# Side-chain changes in a minibinder against bacterial glutaredoxin

The target was a bacterial glutaredoxin with the sequence: MSARVLMYCTGSCPYCHAADRLLALKGVTDIERVRVDLEPARRAEMRQKSGRSSVPQIWIGDRHIGGSDDLHDLEDSGQLDPLLAKAP

The starting minibinder had the sequence: SREERLLRKLEIYEELFRWLMKENPKNMKIAERVHRMMGYSPGEDLTPEENVAVFEKLFEDPEVQASPRFREKKEEAKKRL

Here is the predicted structure of the unmutated complex.
Amino acid sequence: MSARVLMYCTGSCPYCHAADRLLALKGVTDIERVRVDLEPARRAEMRQKSGRSSVPQIWIGDRHIGGSDDLHDLEDSGQLDPLLAKAP
Amino acid sequence: SREERLLRKLEIYEELFRWLMKENPKNMKIAERVHRMMGYSPGEDLTPEENVAVFEKLFEDPEVQASPRFREKKEEAKKRL
């Protein structure tokens, strides 16, 4: 089983699309997406948990990965696959 | 209601946006540029109204409009509105 993925996102965010595409290429099918543009109260939640105000913000299991650039950096360094393989 | 029409438009435009992002890697750079031209960071958490405005600006971008396939997909999307 793959790790759980949580992503805070909006509808027009190109970086959110890039993160979604990478995760799909890795076979991740169970992504919890929080649409902060549709649920404004969840913006404060994102800021409290991540310390950031930009989207996307991504967790794999309990670990805060960061945004799209951070996710891709993990892929480029070979670290993403092991993280996705771990239990939450 | 006006909110329902906004959310319906957003849903349809998001589908078109996803198609556009898959069609050509350059389209992601165009979307980033459009956000910045409108005064947003591409990772900014925009409202539904702001997202629709970005989509409309993006879909009218000359480089995006240059694609006959995109123009066809846009017309299909407009019929659904």

All structures and outcomes described here were computed, and none was tested by experiment.

## The binder's loop and helices

With Asp45Ala in place, the first candidate was predicted to outperform the starting design. The start had no reliably modelled binding mode, whereas Ala45, in the binder's loop, lay against the target's Arg43 and hydrogen-bonded to it through the backbone. A small, neutral residue may have let the loop settle more easily, although no earlier contacts were available for comparison. The change was carried forward.

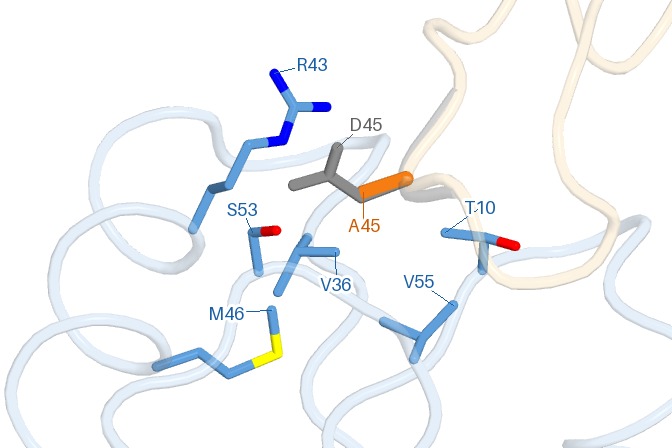
Asp45Ala, with the old side chain in gray, the new one in orange and target residues, including Arg43 and Val55, in blue. Only one of the repeated predictions is pictured each time, with dashes for its possible hydrogen bonds; the text follows the consensus of the predictions, so the two can differ.

Carrying Val54Lys in helix 3, the binder was greatly impaired in predicted binding relative to the best design so far. Valine had only grazed the target's Ser12, yet with lysine the complex could no longer be modelled with confidence. A long, charged side chain was probably hard to accommodate there, and valine was retained.

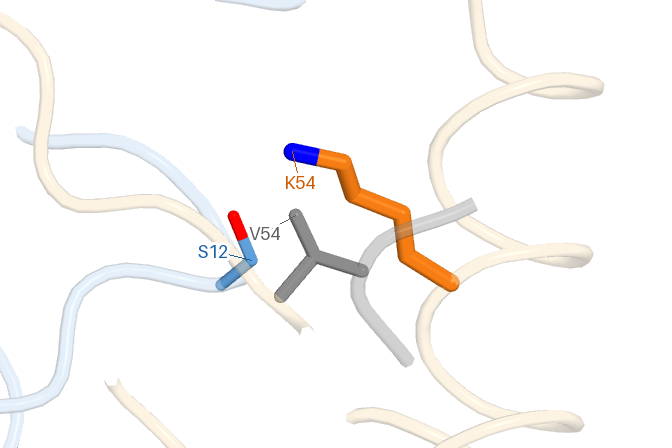
Val54Lys beside the target's Ser12.

With Lys22Asp and His35Tyr together, the binder appeared in the predictions to outbind the best design so far. In helix 1, lysine had scarcely reached the target's His17 and Arg21, while aspartate formed a hydrogen bond to the former and a salt bridge to the latter. In helix 2, tyrosine reproduced the histidine's contacts with the target's Ser12 and Pro14. The binder's Arg18 also came against the target's His17, although its Pro42 and Phe55 each lost a contact. Charge complementarity was a plausible explanation, but this candidate alone could not separate the two changes. Both were kept.

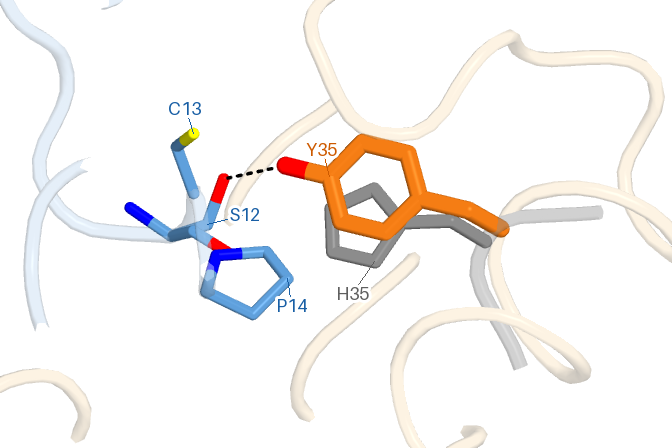
His35Tyr with the target's Ser12, Cys13 and Pro14.

With the reversion Tyr35His in place, the binder was predicted to roughly match the best design so far. Histidine kept the hydrogen bond to the backbone of the target's Ser12 and the contact with its Pro14, while giving up tyrosine's other Ser12 contacts. The binder's Pro42 and Phe55 regained theirs. Since Asp22 was still present, the comparison pointed to Lys22Asp as the source of the preceding gain. Tyr35 stayed.

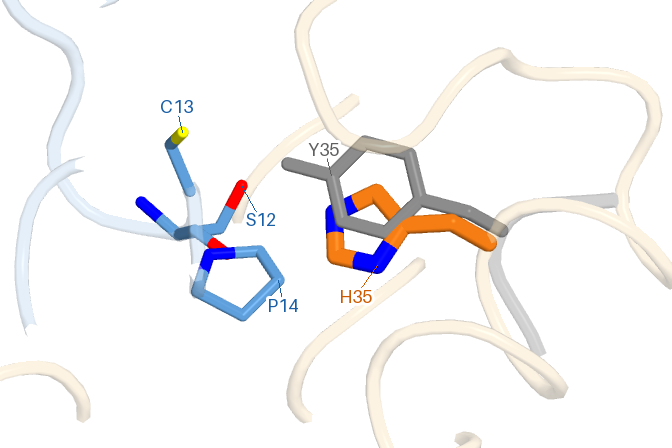
Tyr35His with the target's Ser12, Cys13 and Pro14.

Carrying Met28Phe in helix 2, the binder was essentially unchanged in computed binding. Both side chains rested on the target's Pro14 and Tyr15, suggesting that this patch accepted a flexible hydrophobic chain or an aromatic ring about equally well. Methionine was retained.

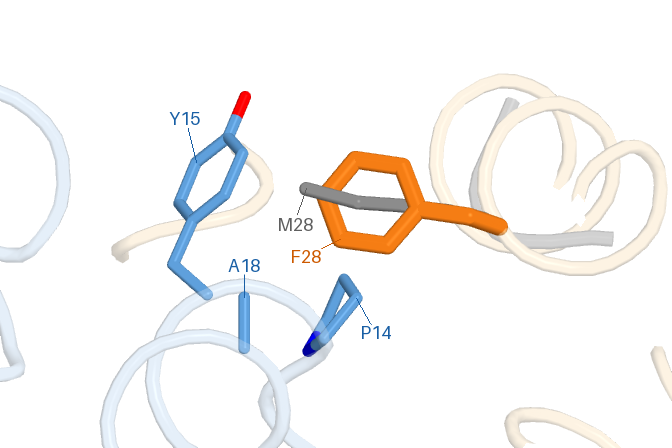
Met28Phe with the target's Pro14, Tyr15 and Ala18.

With Glu44Val in the loop, the modelled binder appeared to underperform the best design so far. Either residue made only marginal contact with the target's Val55, and the binder's Ala45 lost its backbone hydrogen bond to the target's Arg43. The β-branched valine may have altered the loop's shape, but the contacts did not establish a cause. The change was dropped.

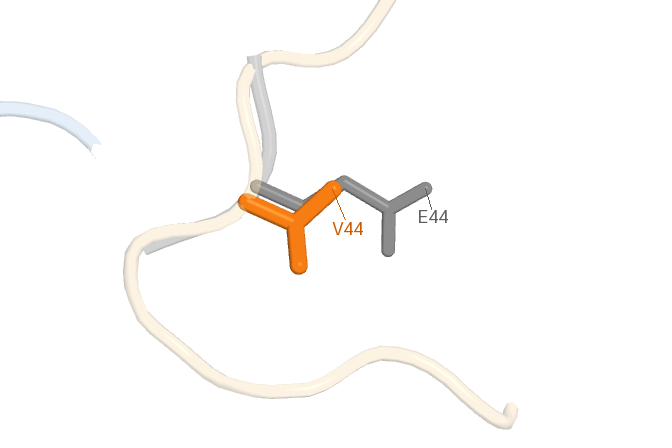
Glu44Val, with no target residue near enough to be drawn.

## Around the target's Gly11, Ser12 and Asp37

With Asn51Gln in helix 3, the binder was predicted to outperform the best design so far by a wide margin. Asparagine had hydrogen-bonded to the target's Ser12 and Asp37. Glutamine preserved those bonds, added others to the backbone of the target's Gly11 and Ser12, and lay against Asp37. Its extra methylene group probably brought the amide within reach of that backbone. Meanwhile, the binder's Ala45 exchanged its bond to the target's Arg43 for contact with Val55, so that bond seemed dispensable. Gln51 was carried forward.

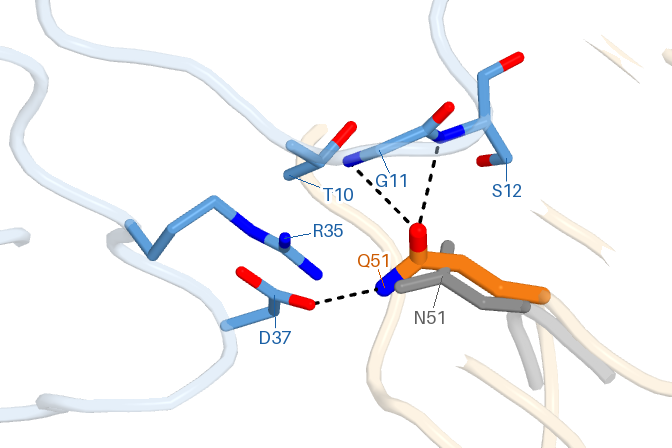
Asn51Gln among the target's Thr10, Gly11, Ser12, Arg35 and Asp37.

Carrying Leu10Ile and Glu14Leu in helix 1, the binder was severely impaired in predicted binding. Position 10 was peripheral with either residue. Leu14 still met the target's Gly11 but could not replace glutamate's salt bridge to its Arg35, which now had the binder's like-charged Arg18 nearby. The binder's Phe17 also parted from the target's Cys13 and Pro14. These costs presumably outweighed relief of the repulsion between binder Glu14 and target Asp37, although neither change was examined alone. Both were discarded.

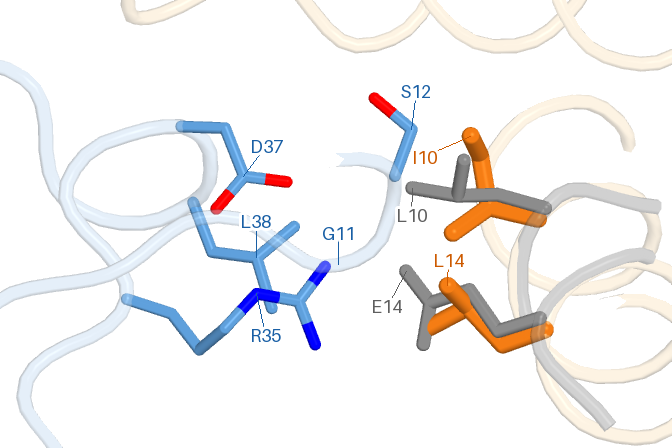
Glu14Leu and Leu10Ile with the target's Gly11, Ser12, Arg35, Asp37 and Leu38.

With Gln51Thr in place, the modelled binder appeared to fall far below the best design so far. Threonine merely brushed the target's Ser12 and made none of glutamine's hydrogen bonds, and packing loosened elsewhere. Although polar, it was probably too short for this site, and it was not adopted.

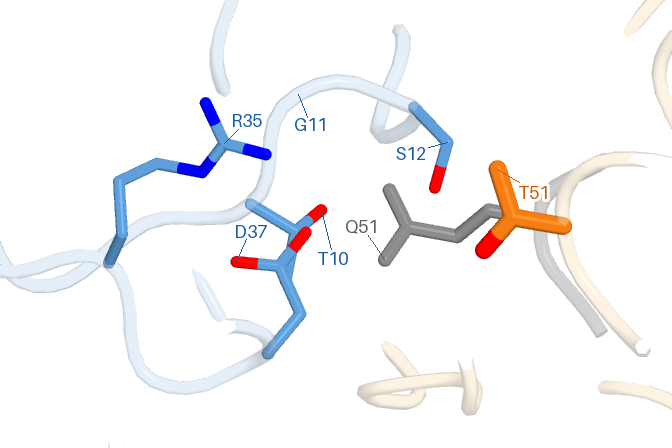
Gln51Thr near the target's Gly11, Ser12 and Asp37.

With Gln51Phe instead, the binder was predicted to underperform the best design so far by a large margin. The ring reached the target's Gly11 and Ser12 but had no donor or acceptor to replace the amide, and the binder's Pro48 lost contact with the target's Asp37. Bulk alone seemed a poor match for this polar loop, so glutamine remained.

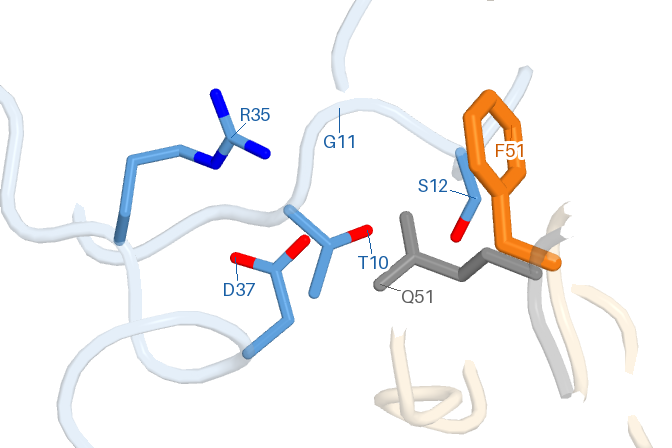
Gln51Phe near the target's Gly11, Ser12 and Asp37.

## The face spanning the target's Ser12 to Tyr15

Carrying Pro42Ser in the loop, the binder was greatly impaired in computed binding. Proline had rested against the target's Tyr15, whereas serine found no lasting partner. The proline ring may have supplied both a nonpolar surface and a restraint on the loop backbone, and it was retained.

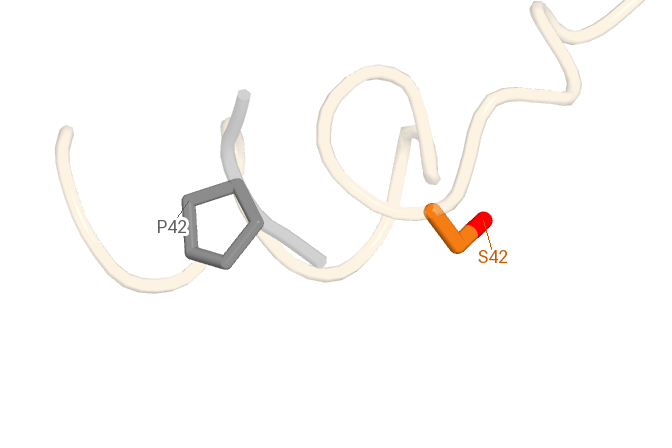
Pro42Ser, with the old binder superposed on the new pose and no target residue near enough to be drawn.

With Tyr35Phe in place, the binder appeared in the predictions to be about level with the best design so far. Removing the hydroxyl eliminated this residue's hydrogen bonds to the target's Ser12, but the ring still covered Ser12 and Pro14. Elsewhere some packing was rearranged or lost, and the binder's Glu32 gained a hydrogen bond to the target's Tyr15. The hydroxyl thus seemed inessential, although tyrosine was kept.

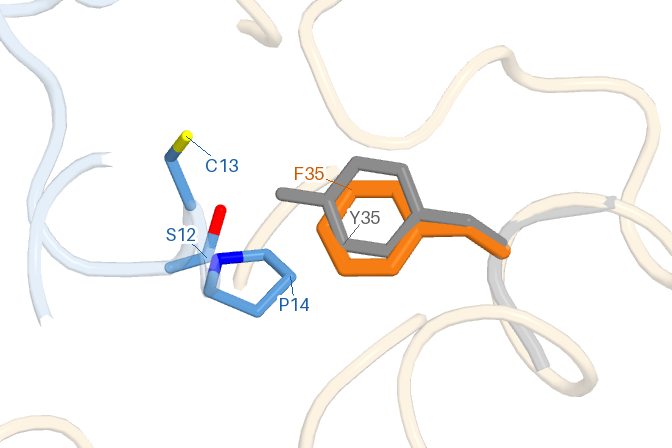
Tyr35Phe with the target's Ser12, Cys13 and Pro14.

With Gly43Glu in the loop, the binder was predicted to perform about as well as the best design so far. The main-chain hydrogen bond to the target's Val55 persisted, and the new side chain lay along its Tyr15 and Ser54. The binder's Ala45 also recovered its bond to the target's Arg43. Why these additions brought no clear benefit was not evident, and glycine stayed.

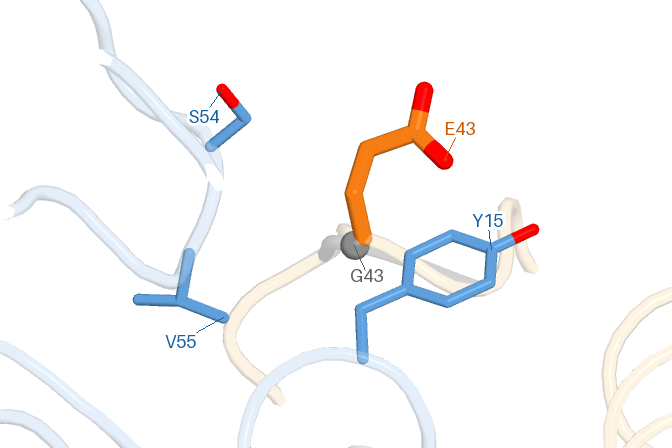
Gly43Glu with the target's Tyr15, Ser54 and Val55.

Carrying Gln51His, the binder was strongly impaired in predicted binding. Histidine hydrogen-bonded to the target's Ser12 and Asp37, much as asparagine had, but missed the backbone of Gly11 and Ser12. Of the residues examined here, only glutamine bonded to that backbone, which probably explained its advantage. Histidine was set aside.

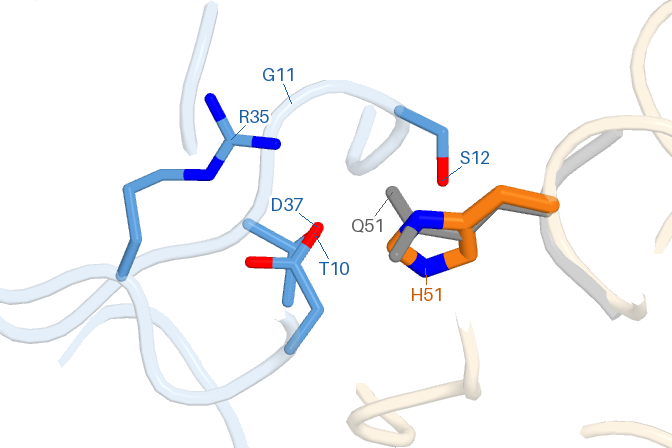
Gln51His near the target's Thr10, Gly11, Ser12 and Asp37.

With Tyr35Val in place, the modelled binder appeared to underperform the best design so far. Valine maintained none of tyrosine's contacts with the target's Ser12 and Pro14, and the binder's Ala31 also left Pro14. Because histidine, tyrosine and phenylalanine had performed similarly, the position seemed to need the reach and surface of a ring. Valine was not adopted.

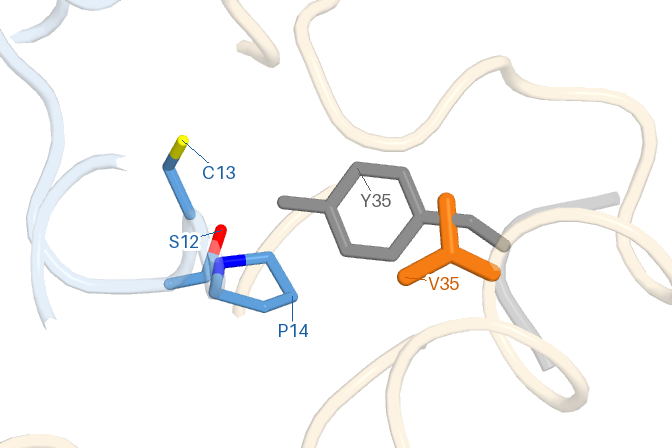
Tyr35Val with the target's Ser12, Cys13 and Pro14.

## The binder's helix 1 and Leu46

With Asp22Met and Leu46Glu in place, the binder was predicted to fall well short of the best design so far. Methionine lay against the target's Arg21 and made a backbone hydrogen bond to it, but the salt bridge and the bond to the target's His17 disappeared. In the loop, leucine had lightly touched the target's Thr10, Ser12 and Asp37, whereas glutamate held no stable contact, perhaps being repelled by Asp37. The binder shifted on the target, and its Tyr35 lost contacts with the target's Ser12. The large decline could not be assigned to either change, and neither was kept.

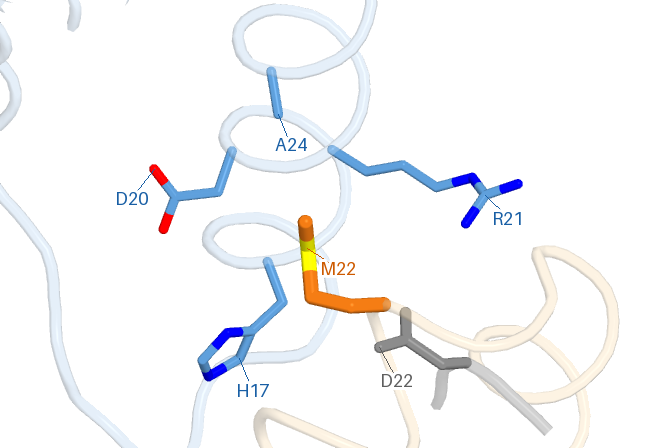
Asp22Met with the target's His17, Asp20, Arg21 and Ala24.

Carrying Leu46Val alone, the binder was impaired in computed binding. Like leucine, valine hardly engaged the target, but the binder's Gln51 lost its bond to the backbone of the target's Gly11, and binder Ala45 left target Val55. Leucine may therefore have acted indirectly by positioning its neighbours. It was retained.

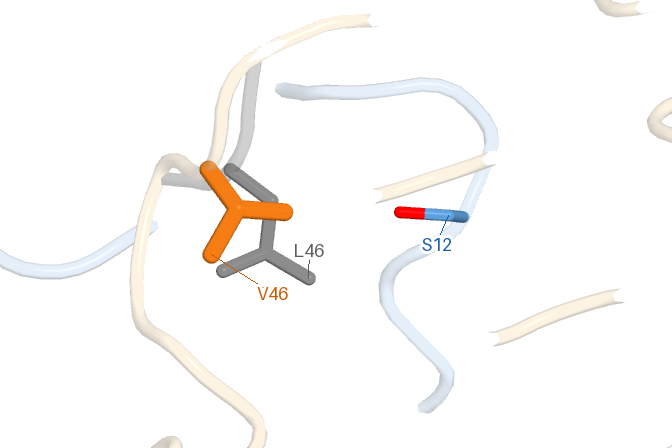
Leu46Val beside the target's Ser12.

With Phe17Met and Leu46Met together, the binder appeared in the predictions to bind far less well than the best design so far. In helix 1, phenylalanine had spanned the target's Ser12, Cys13 and Pro14, whereas methionine reached only Ser12. Position 46 remained marginal, and the binder's Tyr35 lost its bond to the target backbone. Loss of the broad aromatic surface was a plausible cause, but its effect could not be separated from that of the loop change. Both changes were dropped.

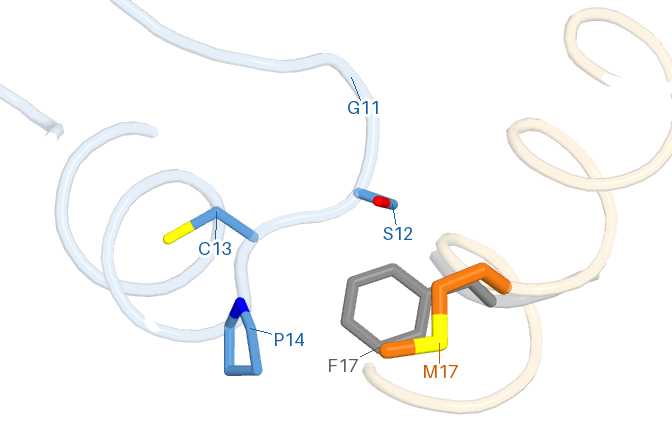
Phe17Met with the target's Gly11, Ser12, Cys13 and Pro14.

## The interface as a whole

The best design overall combined Lys22Asp, His35Tyr, Asp45Ala and Asn51Gln. Its interface was modelled with confidence, and it was predicted to bind far better than the start.

Its sequence was: SREERLLRKLEIYEELFRWLMDENPKNMKIAERVYRMMGYSPGEALTPEEQVAVFEKLFEDPEVQASPRFREKKEEAKKRL

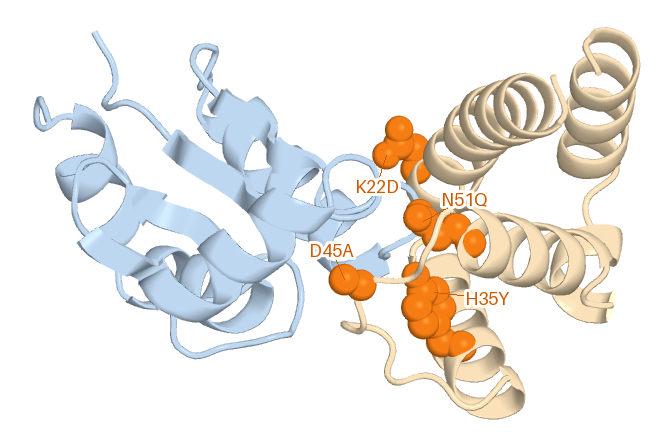
The final complex, with the target in pale blue, the binder in pale orange and side chains that differ from the start as orange spheres.

The predictions favored a binder that met the target's Gly11, Ser12 and Asp37 with a long amide side chain, supplied by Gln51, and its His17 and Arg21 with an acid, supplied by Asp22. Around the target's Pro14 and Tyr15, they favored an aromatic ring at binder position 35 and proline at 42, and accepted methionine or phenylalanine at 28. The binder's Glu14 and Phe17 also seemed worth preserving, although that evidence came only from paired changes.

In the binder's loop, the predictions preferred alanine to aspartate at 45 and favored leucine at 46, while either glycine or glutamate at 43 sustained the backbone bond to the target's Val55. They disfavored shorter or ring-bearing residues at binder position 51, serine at 42, valine at 35, 44 or 46, and lysine at 54. Even positions with little direct contact could therefore not be assumed free to vary.